Side-chain substitutions in a nanobody designed against Rpo5

The target is the DNA-directed RNA polymerase subunit Rpo5.

Target sequence: MTRLDISRHVLVSTHILLTKEEAEKVMKELGVTPDDLPKITTRDPMVKYLKAKRGDLIKLVRNSPTAGQSVSYRVVV

Starting nanobody, numbered sequentially along the chain: QVQLVETGGGLVQPGGSLRLSCTASGFDGDIEFMTWYRQAPGKQRELVAVIIVGNDKTNYTDSVRGRFTISRDNTKNMVYLQMNSLKPEDTAVYYCNVNGHTSWGQGTQVTVSS

Folding the sequences together gives this model.
């Protein structure tokens, strides 16, 4: 993320490390297994920052006034 | 803004069929999975079906397995729910969703008379 990106957008993606209980609830509500979800590696700077470990679920929220809002999930691998 | 528009609901007799459609617009990023939920009066919204976009793997709640089929259009951002052998307990407002997004459309009413 750069300073220019911030000046053109309200927010860049927010990464939220879910607890085991939160992750199980989300996956049940979405009807997915960890294998169904996109992956993010332990090498990713945000995974390191969050101190997330293999198997953890990260929720990504992005808000853009022009492009709209998005939500996605990543499984740490 | 994300907009989810559900269509295709209606009044049908038990044993009948309906095909629901959903369009998603204003979504930023790739759609990775698409879902149908339903909410009957006085109940919480419940999962009905999911399709994983990358490999078209599907999953269903037990009460609809074998009767409902989720699918998507190659043109992206469209998802369908083919509902066969409808029962009175399928009566609900049906909602689509993409990527577990927190915004919801108006839904489409399905009423199975009897």

All structures and binding effects here are computed, not measured, and may be mistaken.

The first design carries D28S, which appears inconsequential for predicted binding. In CDR1 of the nanobody, Asp28 forms a salt bridge with the target's Arg62 and packs against its Ala67. Serine is shorter and uncharged, and it only grazes the target's Ala67, Gly68 and Ser70. The salt bridge therefore seems to contribute little, perhaps because water competes well for both charges. The starting sequence remains the parent, the best design so far and the one on which the next is built.

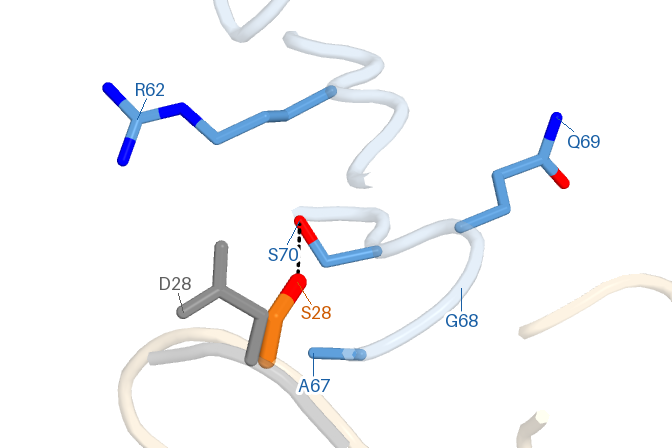
D28S near the target's Arg62, Ala67 and Ser70, with the old side chain in gray, the new one in orange and target residues in blue. Here and below, any dashes link polar atoms that lie close in one sampled model; a bond that most other predictions lack is treated as absent in the text.

For N59Y, the prediction is that binding stays flat. Asn59, in CDR2, makes only glancing contact with the target's Gly31. The longer tyrosine reaches the target's Asp36, packing against it and forming a hydrogen bond. At the same time, the nanobody's Lys57 loses its packing and its salt bridge with that aspartate. One partner for Asp36 has replaced another, and the gain plausibly cancels the loss. The substitution is not kept.

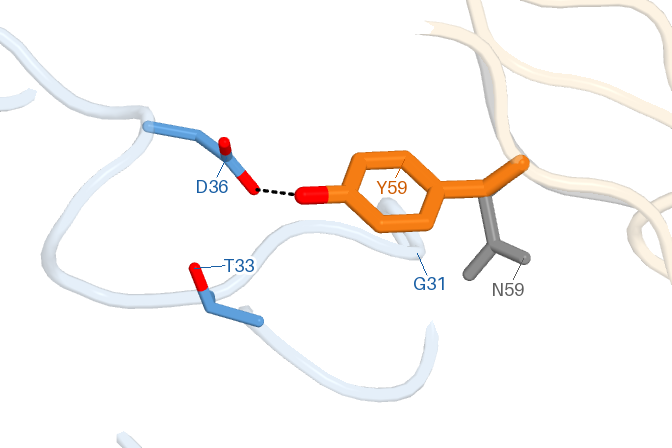
N59Y with the target's Gly31, Thr33 and Asp36.

With E32D, the modelled complex appears more stable than that of the parent. Glu32, in CDR1, packs against the target's Pro38 and forms a salt bridge with its Arg74. Aspartate keeps the negative charge and the proline contact but is one methylene shorter, and the salt bridge is absent from this model. The contacts alone do not explain the gain, although a shorter side chain may give up less freedom of movement on binding. This design becomes the parent.

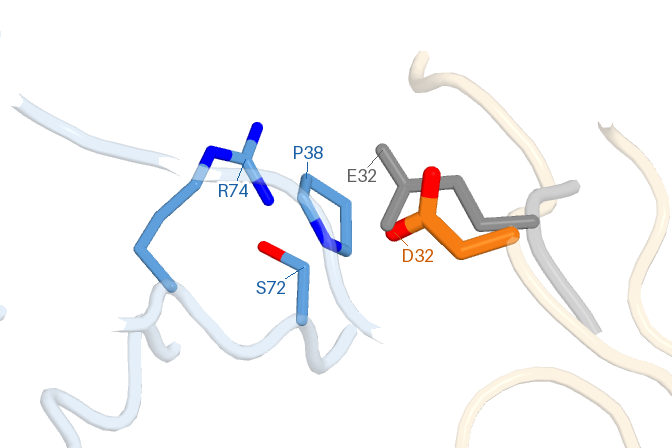
E32D with the target's Pro38, Ser72 and Arg74.

Swapping in V50T is expected to make the nanobody a stronger binder. Val50, in CDR2, rests against Gly31 in a target loop. Threonine has nearly the same branched shape, with a hydroxyl in place of one methyl group. It preserves the packing on Gly31 and adds a hydrogen bond to the backbone of the target's Leu30, a helical residue just before that loop. The likely benefit is that a backbone polar group gains a partner without any added bulk. V50T joins E32D in the parent.

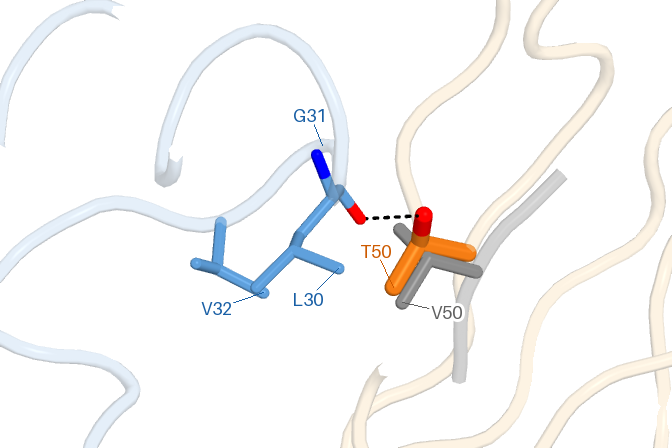
V50T with the target's Leu30, Gly31 and Val32.

Introducing I52L is predicted to lower binding. Ile52, also in CDR2, packs against the target's Asp36, and leucine does the same. The recognizable loss lies elsewhere, in CDR3, where the nanobody's Thr102 gives up its hydrogen bond to the target's Gln69. Leucine has the same volume as isoleucine but branches one carbon farther from the backbone, so it may seat the nanobody a little differently, although the local contacts do not show how. The parent keeps Ile52.

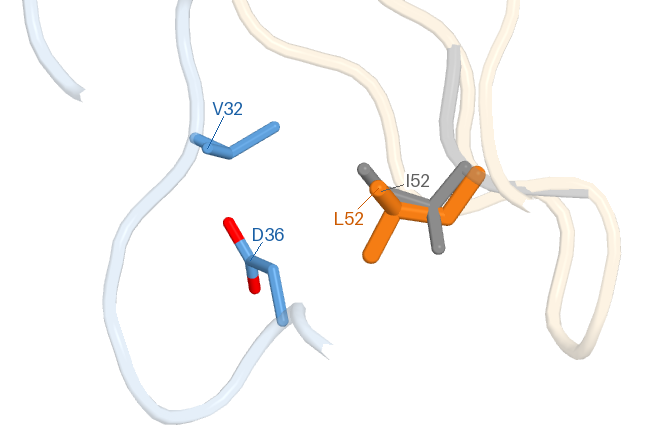
I52L with the target's Val32 and Asp36.

The paired CDR1 substitutions G29D/D32W weaken computed binding. The nanobody's Gly29 lies at the fringe of the target's Arg62, and Asp29 does no more than brush Arg62 and the target's Ser72. Trp32 packs on the target's Pro38 as Asp32 did, so its large ring finds no new partner. Meanwhile, the nanobody's Phe27 loses its packing on the target's Ser70, and its Asn99 loses a hydrogen bond to the backbone of the target's Val71. Either the loss of a flexible glycine or the bulk of tryptophan could disturb the fit along this target strand. The two effects cannot be separated, and neither substitution is retained.

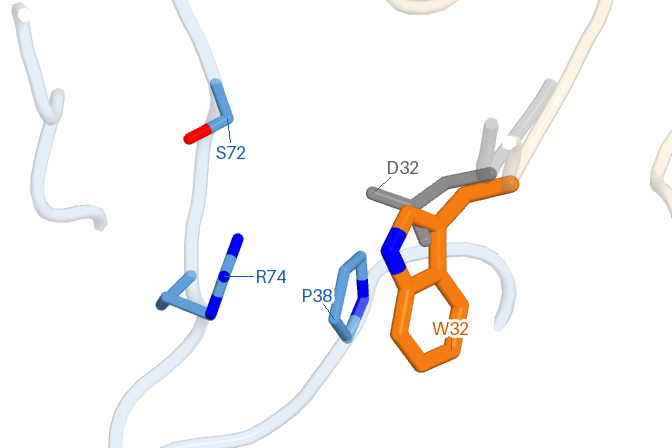
D32W with the target's Pro38, Ser72 and Arg74.

D28S, now made in the E32D/V50T parent, again appears to be of no consequence for predicted binding. In this background the nanobody's Asp28 engages the target's Arg62 through both a salt bridge and a hydrogen bond from its own backbone, and it packs against the target's Ala67. Ser28 retains only the Ala67 contact. The same result in two backgrounds strengthens the inference that this charge pair is dispensable. The parent is unchanged.

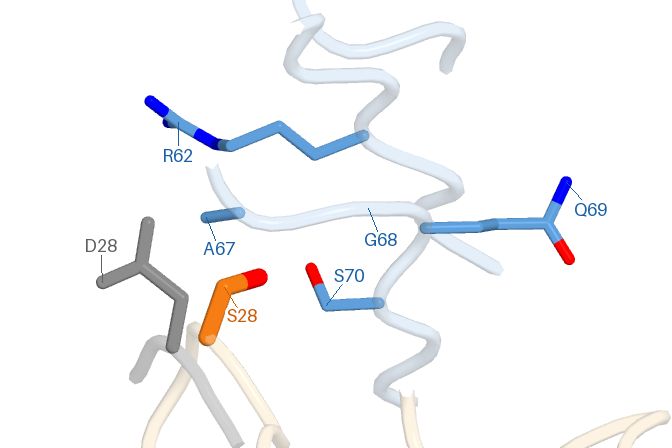
D28S in the E32D/V50T background, with the target's Arg62, Ala67 and Ser70.

For G29D/N99Y, the forecast is that binding falls sharply. Asn99, in CDR3, forms a hydrogen bond to the backbone of the target's Val71. Tyr99 abandons it, instead bonding to the target's Glu29 and packing against its Leu30 and Tyr73. The nanobody's Asp29 now packs on the target's Arg62 and forms a salt bridge with it, where glycine hardly made contact.

These new contacts come with a shift of the whole nanobody on the target. Its Val2 reaches the target's Ala67, and its Asp28 forms hydrogen bonds to the target's Ser64 and Thr66. However, its Phe27 leaves the target's Ser70, its Phe33 leaves the target's Val32, and its framework residue Tyr37 loses a hydrogen bond to the backbone of the target's Glu29. The new arrangement seems a poor trade for the old one. Crowding by Tyr99 is a possible cause, but G29D is present in both weakened pairs and may share the responsibility. Both substitutions are discarded.

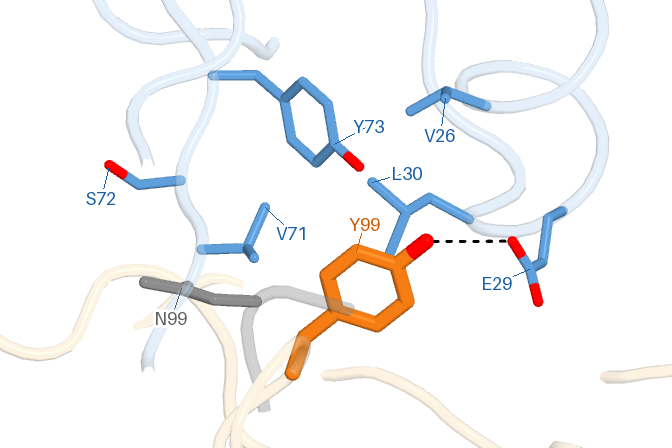
N99Y with the target's Glu29, Leu30, Val71 and Tyr73.

Carrying I52H, the modelled complex appears less stable than the parent's. Histidine keeps the contact that the nanobody's Ile52 makes with the target's Asp36 and extends to the target's Val32, while the nanobody's Asn55 gains a hydrogen bond to Asp36. Against this, the framework residue Leu47 loses its packing on the target's Leu30. As with leucine, a change of shape at position 52 is accompanied by a loss elsewhere, which suggests that isoleucine helps to set how the surfaces meet. Ile52 stays.

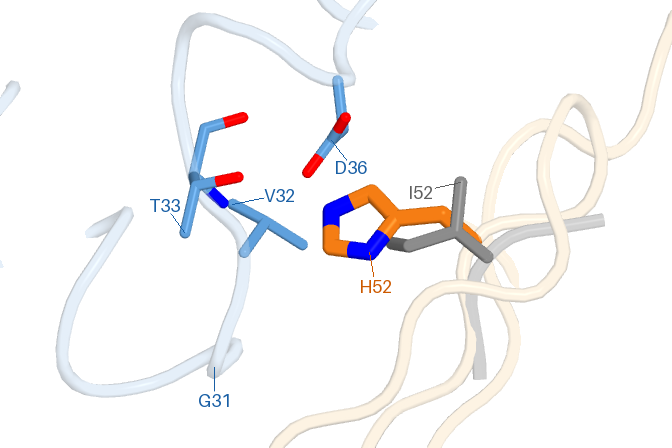
I52H with the target's Gly31, Val32, Thr33 and Asp36.

Swapping in F27Y/D28Y should, by the prediction, give a stronger binder. In CDR1, Phe27 packs on the target's Ser70, whereas Tyr27 has no persistent contact with the target. Tyr28 gives up the aspartate's salt bridge with the target's Arg62 and lies across the target's Arg62, Ser64, Ala67, Gly68 and Ser70, with hydrogen bonds to the backbone of Arg62, Ser64 and Gly68. A flat ring tipped with a hydroxyl is chemically well suited to a loop whose small residues leave the backbone accessible. Because the two substitutions arrive together, however, the gain belongs to the pair. Both enter the parent.

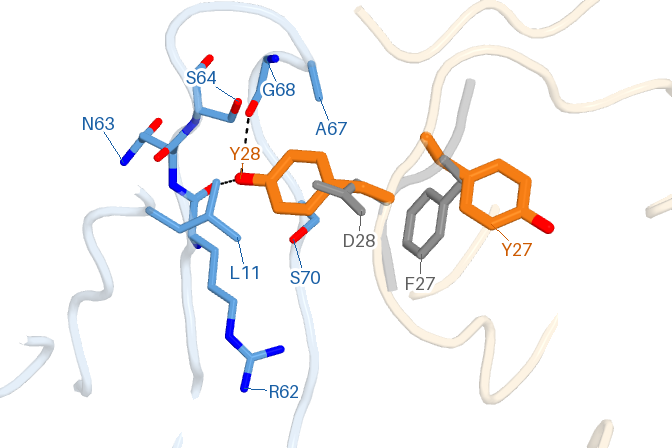
F27Y/D28Y with the target's Arg62, Ser64, Ala67, Gly68 and Ser70.

Introducing I52F is expected to reduce binding greatly. Like histidine, phenylalanine at this CDR2 position contacts the target's Val32 as well as the Asp36 that isoleucine touches. The nanobody's Asn59 gains a hydrogen bond to the backbone of the target's Gly31, but its Thr50 no longer packs against that glycine. The ring may be too bulky to let CDR2 settle against the target loop. Leucine, histidine and phenylalanine all do worse than isoleucine, which points to a need for its particular compact, β-branched shape. The parent is retained.

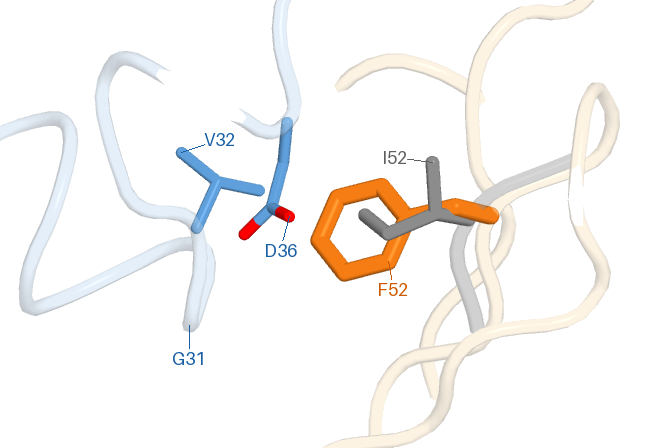
I52F with the target's Gly31, Val32 and Asp36.

F33Q weakens binding in the model. Phe33, in CDR1, packs into a hydrophobic patch formed by the target's Leu30, Val32, Leu37 and Tyr73. Glutamine only skims the leucines and the valine, and it loses Tyr73 altogether. A flexible polar amide is a poor replacement for an aromatic ring on such a surface, and the lost nonpolar packing is the probable cause. The nanobody's Asn59 again bonds to the backbone of the target's Gly31, but this does not make up the difference. Phe33 is kept.

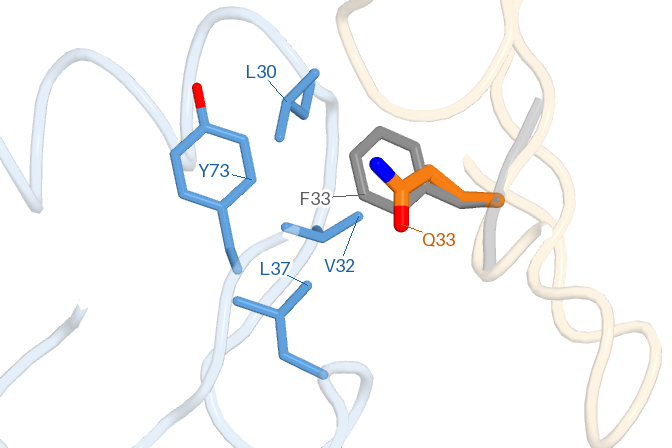
F33Q with the target's Leu30, Val32, Leu37 and Tyr73.

G26R appears to make no difference to predicted binding. Gly26 sits in CDR1 at the edge of the interface, in marginal contact with the target's Ala67, and arginine makes no closer approach. Its long, charged side chain probably remains in solvent, where it neither helps nor interferes. The substitution is not carried forward.

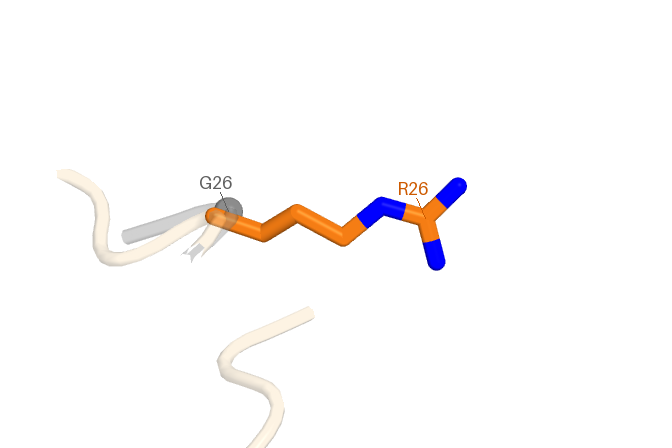
G26R, with no target residue close enough to be drawn.

The computed call for N59S is that binding holds level. Where the parent's Asn59 makes only slight contact with the target's Gly31, serine forms a hydrogen bond to that residue's backbone. Such a bond may simply replace one to water, for little net gain. Since tyrosine is also neutral here, this CDR2 position seems tolerant of both large and small side chains. The parent keeps Asn59.

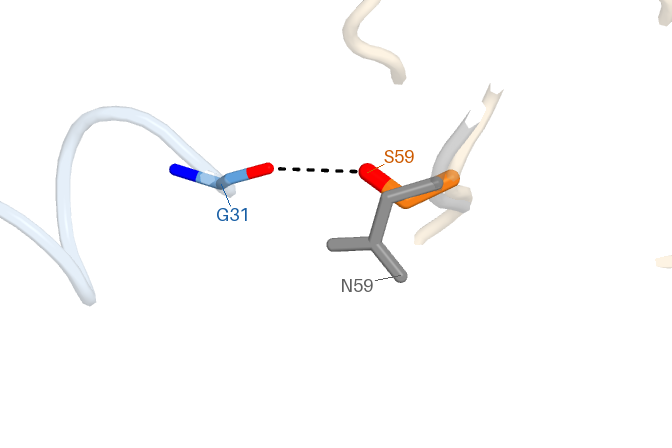
N59S with the target's Gly31.

With G100S, the modelled complex appears far less stable than that of the parent. Gly100, in CDR3, lightly touches the target's Leu30 and Val71. Serine does the same and also grazes the target's Tyr73, without forming any firm contact. Elsewhere, the nanobody's Phe33 loses the target's Val32 and its Thr50 loses its packing on the target's Gly31, which the nanobody's Asn59 picks up. Even a small side chain may act as a wedge here, or the loop may need a backbone conformation that only glycine adopts easily. In either case, a residue with little direct contact can matter a great deal. Gly100 is retained.

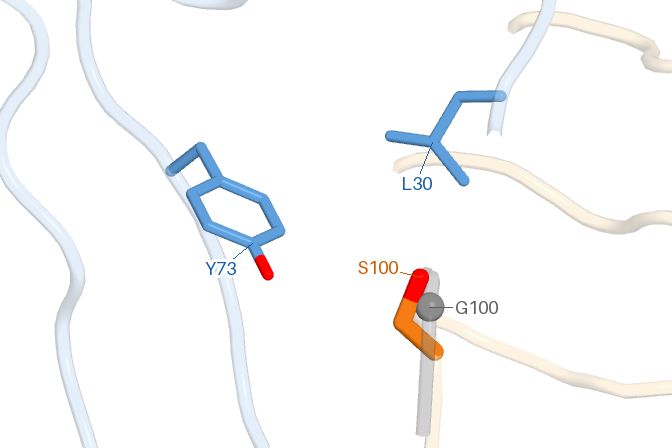
G100S with the target's Leu30 and Tyr73.

Swapping in Y28R is predicted to leave the nanobody an equally good binder. Arg28 packs only against the target's Ala67, giving up the backbone hydrogen bonds and broad packing of Tyr28 along the target's surface from Arg62 to Ser70. The contacts do not explain why so large a loss costs so little. The result cautions against crediting the earlier F27Y/D28Y gain to the Tyr28 contacts. Tyr27, which is still present, may contribute indirectly, but it is never tested alone. The parent keeps Tyr28.

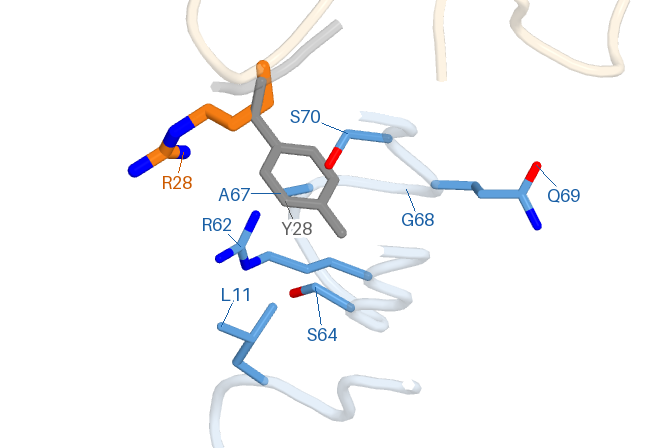
Y28R with the target's Arg62, Ser64, Ala67, Gly68 and Ser70.

The best design overall carries F27Y/D28Y/E32D/V50T and is predicted to bind far better than the starting nanobody. Its interface is modelled with confidence, and in this model the nanobody's Asp32 does form a salt bridge with the target's Arg74.

Final sequence: QVQLVETGGGLVQPGGSLRLSCTASGYYGDIDFMTWYRQAPGKQRELVATIIVGNDKTNYTDSVRGRFTISRDNTKNMVYLQMNSLKPEDTAVYYCNVNGHTSWGQGTQVTVSS

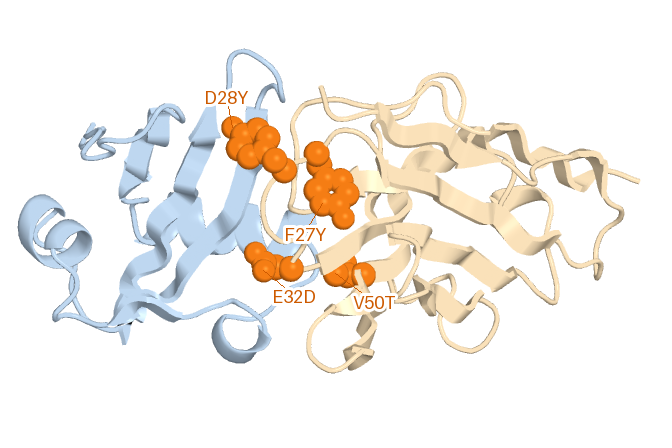
The whole final complex, with the target in pale blue, the nanobody in pale orange and the side chains that differ from the start as orange spheres.

The predictions favor a binder that covers the target's hydrophobic patch of Leu30, Val32, Leu37 and Tyr73 with a nonpolar ring, as the nanobody's Phe33 does, with its Leu47 also resting on Leu30. Around that patch they favor compact side chains on the nanobody: threonine at 50 to bond with the backbone of the target's Leu30, isoleucine at 52 against the target's Asp36, aspartate at 32 beside the target's Pro38 and Arg74, and glycine at 100. The best model also retains the nanobody's Tyr37 on the backbone of the target's Glu29, its Lys57 on the target's Asp36, and its Asn99, His101 and Thr102 along the target strand from Gln69 to Val71, although none of these is varied alone.

Tyrosines at nanobody positions 27 and 28 are favored as a pair, yet position 28 accepts quite different side chains, and positions 26 and 59 tolerate the substitutions tried. The predictions disfavor leucine or a ring at 52, glutamine at 33, even a side chain as small as serine at 100, and Asp29 combined with a large aromatic residue at 32 or 99. On this target, the models reward preserving the close fit around Leu30 and Gly31 more consistently than adding salt bridges or hydrogen bonds at the edges.